The target is a PepSY domain-containing protein from Alphaproteobacteria.

Target sequence: MRKFALITLIALASPALAEDVSMDSKLGNTMEEVQASLAAMGYEVRKAEMEDGKIEVYFVRDGKMGEVYVSPETGAVTKLELKG

Starting nanobody, numbered sequentially along the chain: QVQLQESGGGLVQPGGSLRLSCAASGSDFSSYFMGWYRQDPGKGRELVALISPSGNTYYAGSVKGRFTISRDNAKNTVYLEMSSLKPEDTAVYYCNALRVLRGGDVESFWGQGTQVTVSS

Structure prediction before any mutation:
């Protein structure tokens, strides 16, 4: 059985009310996959680019901006910044 | 273009099970992220489960461990196996096909929805 790799043991620490990207997220290995994952969670992607070998995506949800870096080798979030 | 049709909804008692199906017509099914969303009247749609083209899955915390998404690319169909159903799972369930193309264009298609009602 396949699963989102990093979330299976954190249910006790995570509220179940909102589907937010986190440092535990695995979003995909390509720019298109990372963008699709964020879009499926309700984020609006504003810009996507390669930065220092990482997939960097800027996004907005509910008027709040953020950016995420994802390793193209593992698909995992390596940096997450939420901006107000 | 992709058209989606959900089926399998219905009335079930708490603790029961249902299997939802979403049949896709059109081309290139295997390239889409497929998702199940649900909606209460007067509210926005909530992501329930997501499956990538390569088969990676994501679940909302409220359904994790009880629901399973799967896809059969040969049949152009995605499934949601729902078990241990609760009254809180009552909603219209929608199938979604989503793809982001080179250049950033988003394709997103929705089905018409299927009602799931969990009540004694």
């Amino acid at each position: 059985m396949r699963k989102f790799a990093l979330i299976t043991l954190i249910a006790l620490a995570s509220p179940a009310l909102a589907e937010d990207v986190s440092m535990d997220s695995k979003l995909g290995n390509t720019m298109e996959e990372v963008q699709a994952s964020l879009a499926a969670m309700g984020y609006e992607v504003r810009k996507a680019e390669m930065e220092d070998g990482k997939i960097e995506v800027y996004f907005v949800r509910d008027g709040k901006m953020g950016e995420v870096y994802v390793s193209p080798e593992t698909g995992a979030v390596t940096k997450l910044e939420l901006k107000g | 273009q992709v058209q989606l049709q959900e089926s399998g909804g219905g009335l079930v008692q708490p603790g029961g099970s249902l299997r939802l199906s979403c049949a896709a017509s059109g081309s290139d099914f295997s390239s889409y992220f497929m998702g199940w969303y649900r909606q209460d009247p007067g509210k926005g749609r909530e992501l329930v489960a997501l499956i990538s083209p390569s088969g990676n899955t994501y679940y909302a915390g409220s359904v994790k461990g009880r629901f399973t998404i799967s896809r059969d690319n040969a049949k152009n169909t995605v499934y949601l196996e729902m078990s241990s159903l609760k009254p809180e799972d009552t909603a219209v369930y929608y199938c979604n096909a989503l793809r982001v193309l080179r250049g950033g264009d988003v394709e997103s298609f929705w089905g018409q929805g299927t009602q799931v009602t969990v009540s004694s």

All the structures and effects on binding described here come from computer prediction, not from laboratory measurement.

If I change the binder's Thr57 to Ile and Tyr59 to His, does predicted binding go down? Both sit in CDR2, the second binding loop. Neither has known contacts, because the starting design, our incumbent or best so far, cannot be placed reliably on the target.

Result: No, predicted binding holds steady, and the incumbent stays. Trading a hydroxyl for more hydrocarbon and shrinking an aromatic ring leaves the placement unresolved.

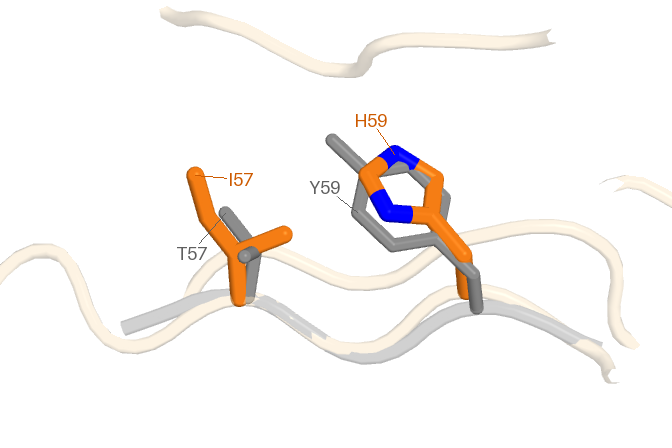
Thr57 to Ile and Tyr59 to His are overlaid, old side chains gray and new ones orange, with no target residue (otherwise blue) close enough to draw. Each close-up shows one of several predicted models, with close polar atoms joined by dashes; the description keeps to bonds found in a majority of the models.

Could Leu101 to Tyr give the binder a tighter hold? This leucine lies in the third loop, CDR3, with no established partner.

Result: No, the predicted hold is looser. Tyrosine brings a larger, flatter side chain, but without a dependable structure the cause of the loss is unclear.

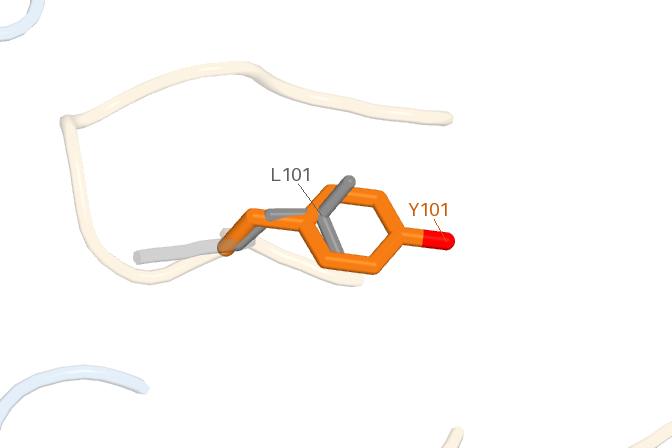
Leu101 to Tyr is overlaid, with no target residue in drawing range.

Do Ser54 to Asp and Tyr58 to Val, both at CDR2 positions with unknown contacts, leave binding better or worse than the incumbent's?

Result: Neither; predicted binding looks about equal. Adding a negative charge and removing a ring does not settle where the binder sits, and neither change is kept.

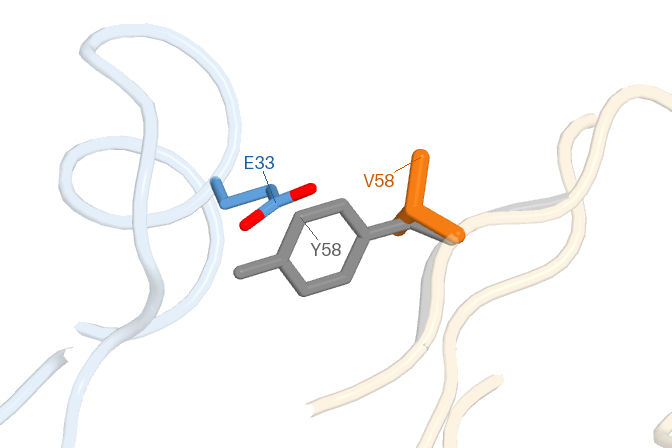
Tyr58 to Val is shown with the target's Glu33.

If I introduce Gly55 to Glu and Asn56 to Lys, does binding go down? These CDR2 neighbours have no reliable contacts.

Result: Yes, it is predicted to drop. Losing glycine may restrict the loop's turn, though two charges arrive as well and the uncertain complex cannot separate these effects.

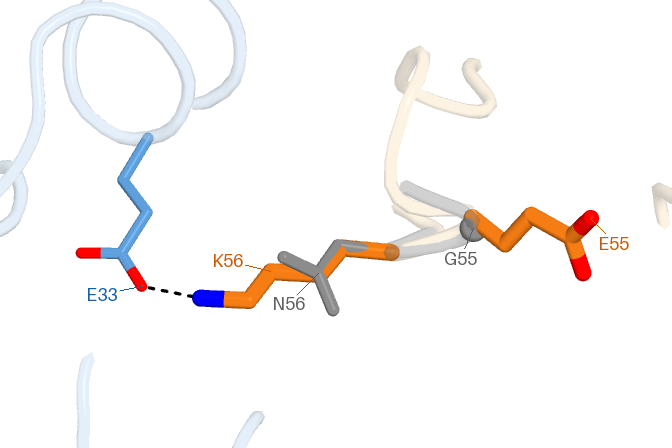
Gly55 to Glu and Asn56 to Lys appear with the target's Glu33.

Could Val100 to Ile, at a CDR3 position whose partners are undefined, tighten the hold?

Result: No, the modelled hold loosens. Isoleucine adds one carbon and keeps valine's branch next to the backbone. No trustworthy contacts emerge to explain the cost.

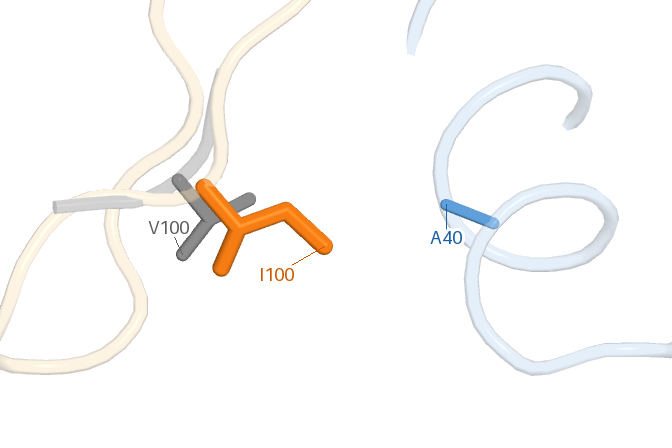
Val100 to Ile is shown with the target's Ala40.

Is binding better or worse with Leu50 to Tyr in CDR2 and Val100 to Leu in CDR3? Neither old residue has a clear partner.

Result: Worse, according to the prediction. Both side chains grow, but the binder's placement remains doubtful and either change could be responsible.

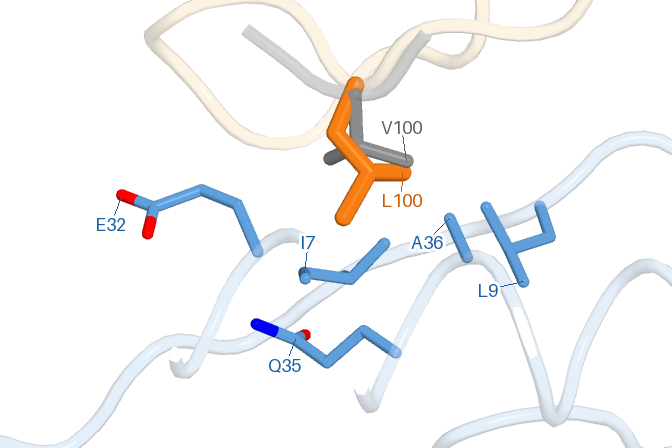
Val100 to Leu appears with the target's Ile7, Leu9, Glu32, Gln35 and Ala36.

So if I change Leu98 to Gly, near the start of CDR3 and again without known contacts, does binding go down?

Result: Yes, computed binding drops. Glycine removes a hydrophobic side chain and frees the backbone, either of which might hurt, though the structure is too uncertain to tell.

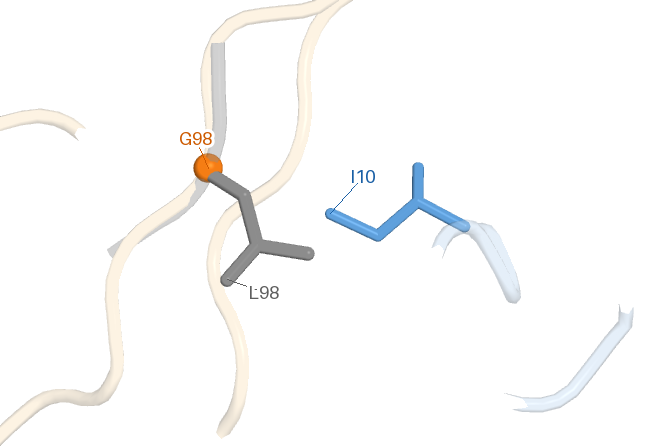
Leu98 to Gly is shown with the target's Ile10.

Could Phe33 to Trp in the first loop, CDR1, together with Thr57 to Ile in CDR2, give a tighter hold? What the old residues touch is unresolved.

Result: No, a looser hold is predicted, still with no clear placement. Ile57 also appeared in a neutral variant, which casts some suspicion on the bulkier tryptophan without isolating it.

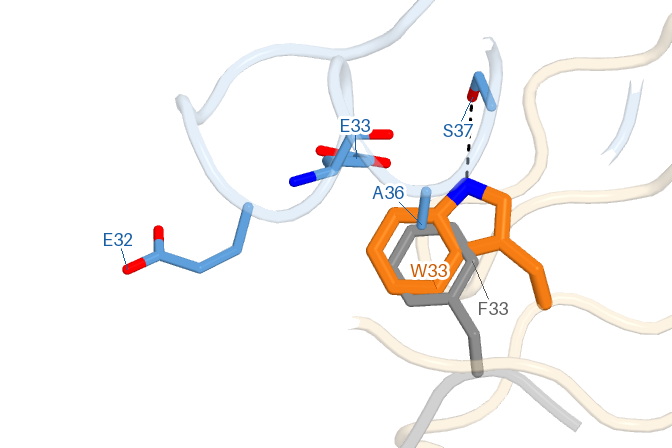
Phe33 to Trp appears with the target's Glu32, Glu33, Ala36 and Ser37.

Does Arg102 to His, at a CDR3 position with no assigned partner, leave binding better or worse?

Result: Neither; modelled binding is about the same, so the incumbent stays. The long, positive side chain seems to offer little over a mostly neutral ring while the binder lacks a settled site.

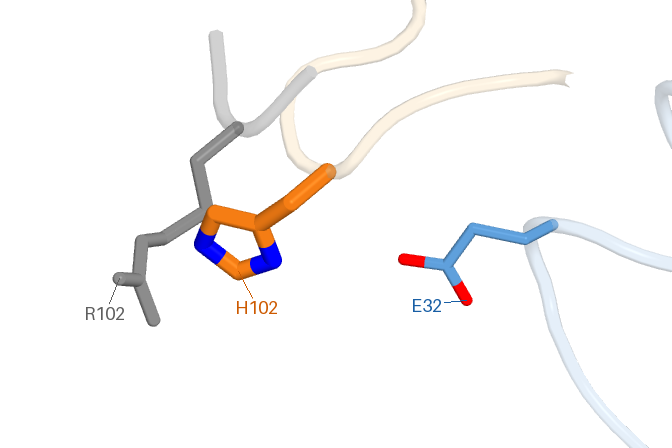
Arg102 to His is shown with the target's Glu32.

If I introduce Tyr58 to Gly in CDR2 and Leu98 to Asp in CDR3, does binding go down? Neither has dependable contacts in the incumbent.

Result: Yes, predicted binding falls, and the complex stays uncertain. Both variants that remove Leu98 lose ground, suggesting that its hydrophobic bulk matters, although the missing tyrosine could contribute here.

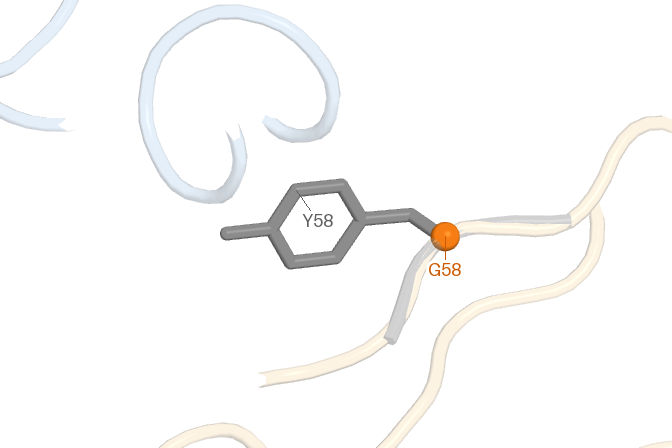
Tyr58 to Gly is overlaid, with no target residue near enough to show.

Could Phe33 to Pro in CDR1 and Gly55 to Leu in CDR2, both without established contacts, strengthen the hold?

Result: No, the computed hold is weaker, and the starting design remains the incumbent. Both changes restrict the backbone and might distort the loops, but there is no reliable interface to check.

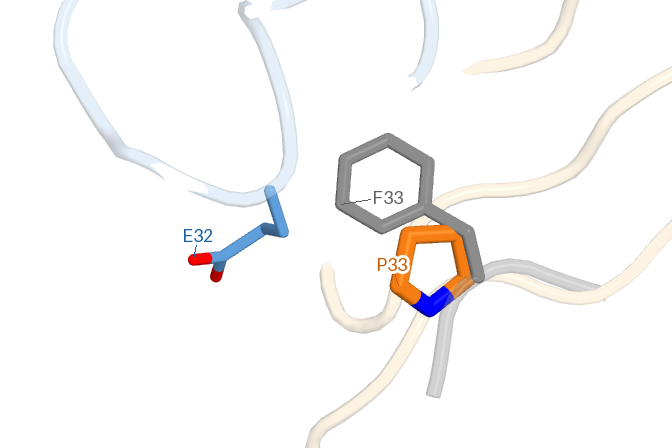
Phe33 to Pro appears with the target's Glu32.

Do Leu50 to His in CDR2 and Gly104 to Met in CDR3 leave binding better or worse? Neither old residue has a defined partner.

Result: Better, in the prediction, and this variant becomes the incumbent. The binder now has a credible position on the target. His50 rests against the target's helical Ser37 and Ala40, while Met104 lies along a target strand at Val45, Arg46 and Lys47.

Methionine's flexible, nonpolar chain can fit against valine and the hydrocarbon stems of arginine and lysine, where glycine has nothing to offer. Engaging helix and strand together plausibly steadies the binder, though neither change can take the credit alone.

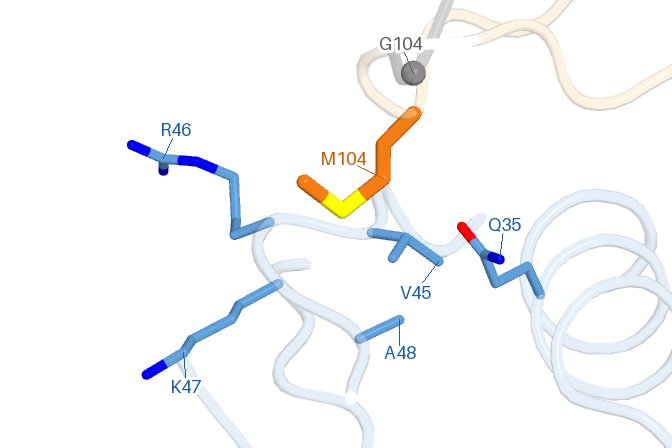
Gly104 to Met is shown with the target's Gln35, Val45, Arg46, Lys47 and Ala48.

So if I now introduce Tyr58 to Leu and Val100 to Leu, does binding go down? In the incumbent, CDR2's Tyr58 touches the target's Glu19 and Met41, and CDR3's Val100 touches its Gln35 and Ala36.

Result: No, predicted binding goes up a great deal, and both changes are carried forward. Leu58 keeps the target's Met41 and exchanges Glu19 for Ser37, while Leu100 adds Glu32 to valine's partners. Elsewhere, His50 gains the target's Ala36 and Met104 loses Arg46.

The leucines probably fit the helix more snugly, but their contributions are not separated. Leu100 was also in an earlier losing variant with Tyr50, so the accompanying residues appear to matter.

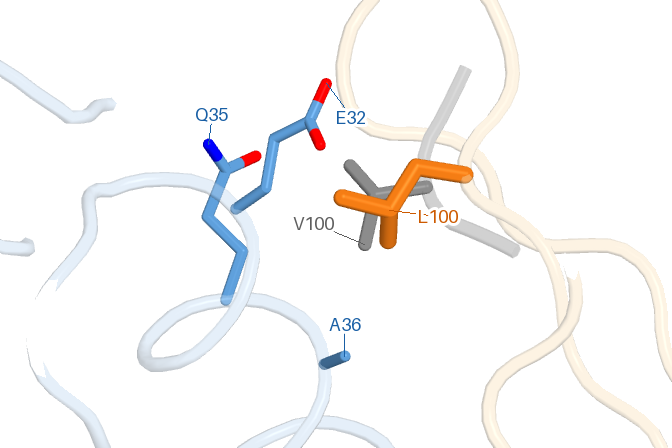
Val100 to Leu appears with the target's Glu32, Gln35 and Ala36.

Could Asn56 to Trp give a tighter hold? This CDR2 asparagine hydrogen-bonds to the target's Asn29 and leans on Glu33.

Result: Yes, a tighter hold is predicted, making this the incumbent. Trp56 retains both interactions and also covers the target loop at Lys26, Leu27 and Gly28. Met104 regains its contact with the target's Arg46.

Tryptophan combines a broad ring with a hydrogen-bond donor, so it likely adds packing without sacrificing the polar link.

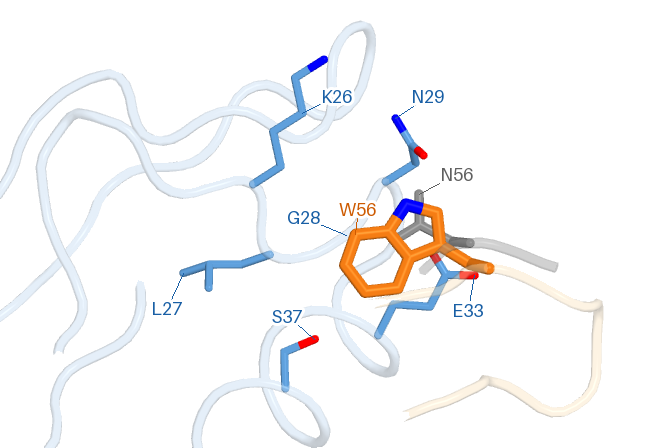
Asn56 to Trp is shown with the target's Lys26, Leu27, Gly28, Asn29, Glu33 and Ser37.

Is binding better or worse with Leu100 to Tyr and Phe109 to Ser, both in CDR3? Leu100 sits against the target's Glu32, Gln35 and Ala36, whereas Phe109 makes no consistent contact.

Result: Far worse, as modelled. Tyr100 still touches Glu32 and Ala36 and hydrogen-bonds to the latter's backbone, but loses Gln35. Ser109 finds no steady partner.

The binder shifts: its framework Tyr37 loses a hydrogen bond to the target's Ala40 backbone, His50 leaves Ala40, and Trp56 loses its bond to Asn29. The larger ring may force that movement, although removing Phe109 could also alter how CDR3 is supported.

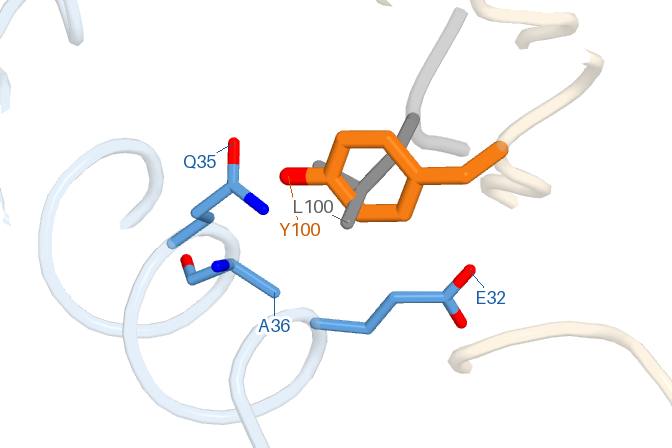
Leu100 to Tyr appears with the target's Glu32, Gln35 and Ala36.

If I change only Leu100 to Asn, replacing the side chain that meets the target's Glu32, Gln35 and Ala36, does binding go down?

Result: Yes, predicted binding drops sharply. Asn100 makes a hydrogen bond to the backbone of Glu32 but gives up leucine's packing. Because the residues are similar in size and nothing else is changed, this suggests that nonpolar fit here is worth much more than the new bond.

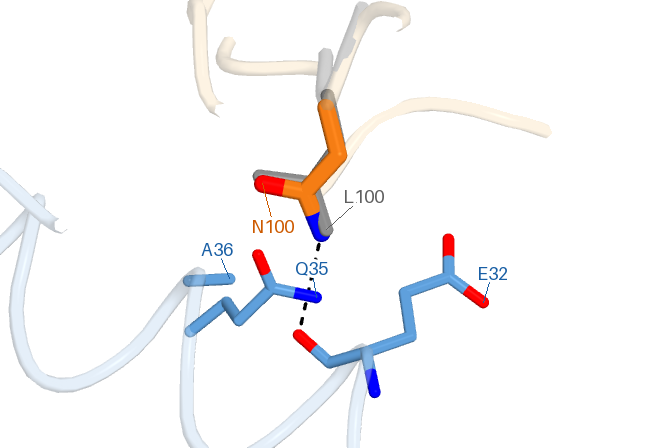
Leu100 to Asn is shown with the target's Glu32, Gln35 and Ala36.

Could Leu100 to Asp with Phe109 to Ser tighten the hold? Again, the leucine lies against the target helix and the phenylalanine has no lasting contact.

Result: No, the predicted hold is far looser, and the binder can no longer be placed reliably. Aspartate removes nonpolar surface and may be repelled by the target's Glu32, though Ser109 could share the blame.

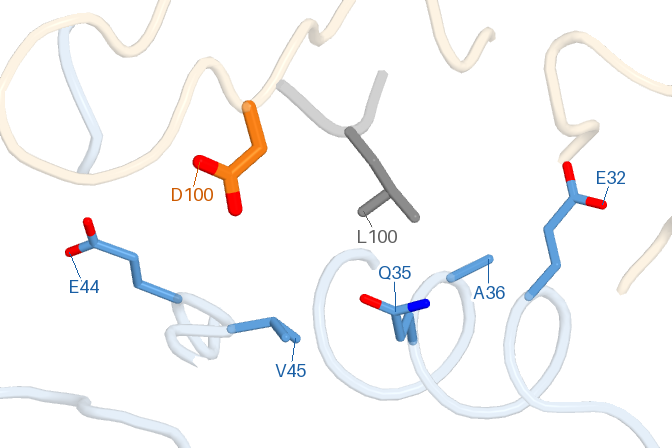
Leu100 to Asp appears with the target's Glu32, Gln35, Ala36, Glu44 and Val45.

The best design overall carries Leu50 to His, Asn56 to Trp, Tyr58 to Leu, Val100 to Leu and Gly104 to Met. It is predicted to bind far better than the start, with a confidently modelled interface.

Final sequence: QVQLQESGGGLVQPGGSLRLSCAASGSDFSSYFMGWYRQDPGKGRELVAHISPSGWTLYAGSVKGRFTISRDNAKNTVYLEMSSLKPEDTAVYYCNALRLLRGMDVESFWGQGTQVTVSS

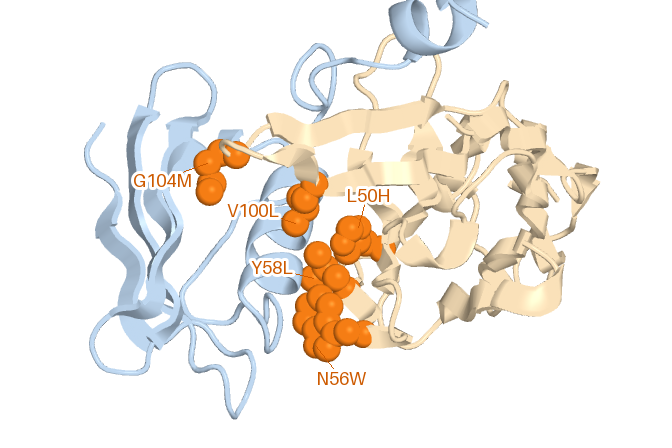
The whole final complex shows the target in pale blue, the binder in pale orange and the changed side chains as orange spheres.

The predictions favor a binder that covers the target helix from Glu32 to Met41 with mostly nonpolar side chains. The binder's Phe33, His50, Leu98 and Leu100 gather around the target's Ala36, Leu47 and His50 meet Ala40, and Leu58 reaches Ser37 and Met41. Hydrogen bonds run from the binder's Ser52 to Glu33 and from Tyr37 to the Ala40 backbone.

Beside the helix, they favor a broad aromatic that can hydrogen-bond at binder position 56, against the target's Lys26 to Asn29 loop, and a flexible nonpolar chain at 104, along the Val45 to Ala48 strand. Further out, the binder's Arg45 and Glu46 engage the target's Leu17, and Ser108 hydrogen-bonds to Thr8.

At position 100 the predictions prefer leucine, and argue against asparagine and, less cleanly, aspartate or tyrosine. Replacing Phe33, Gly55 or Leu98 also looks risky, though that evidence comes from uncertain complexes and mostly paired changes. Above all, they disfavor giving up close packing on the helix in exchange for a hydrogen bond.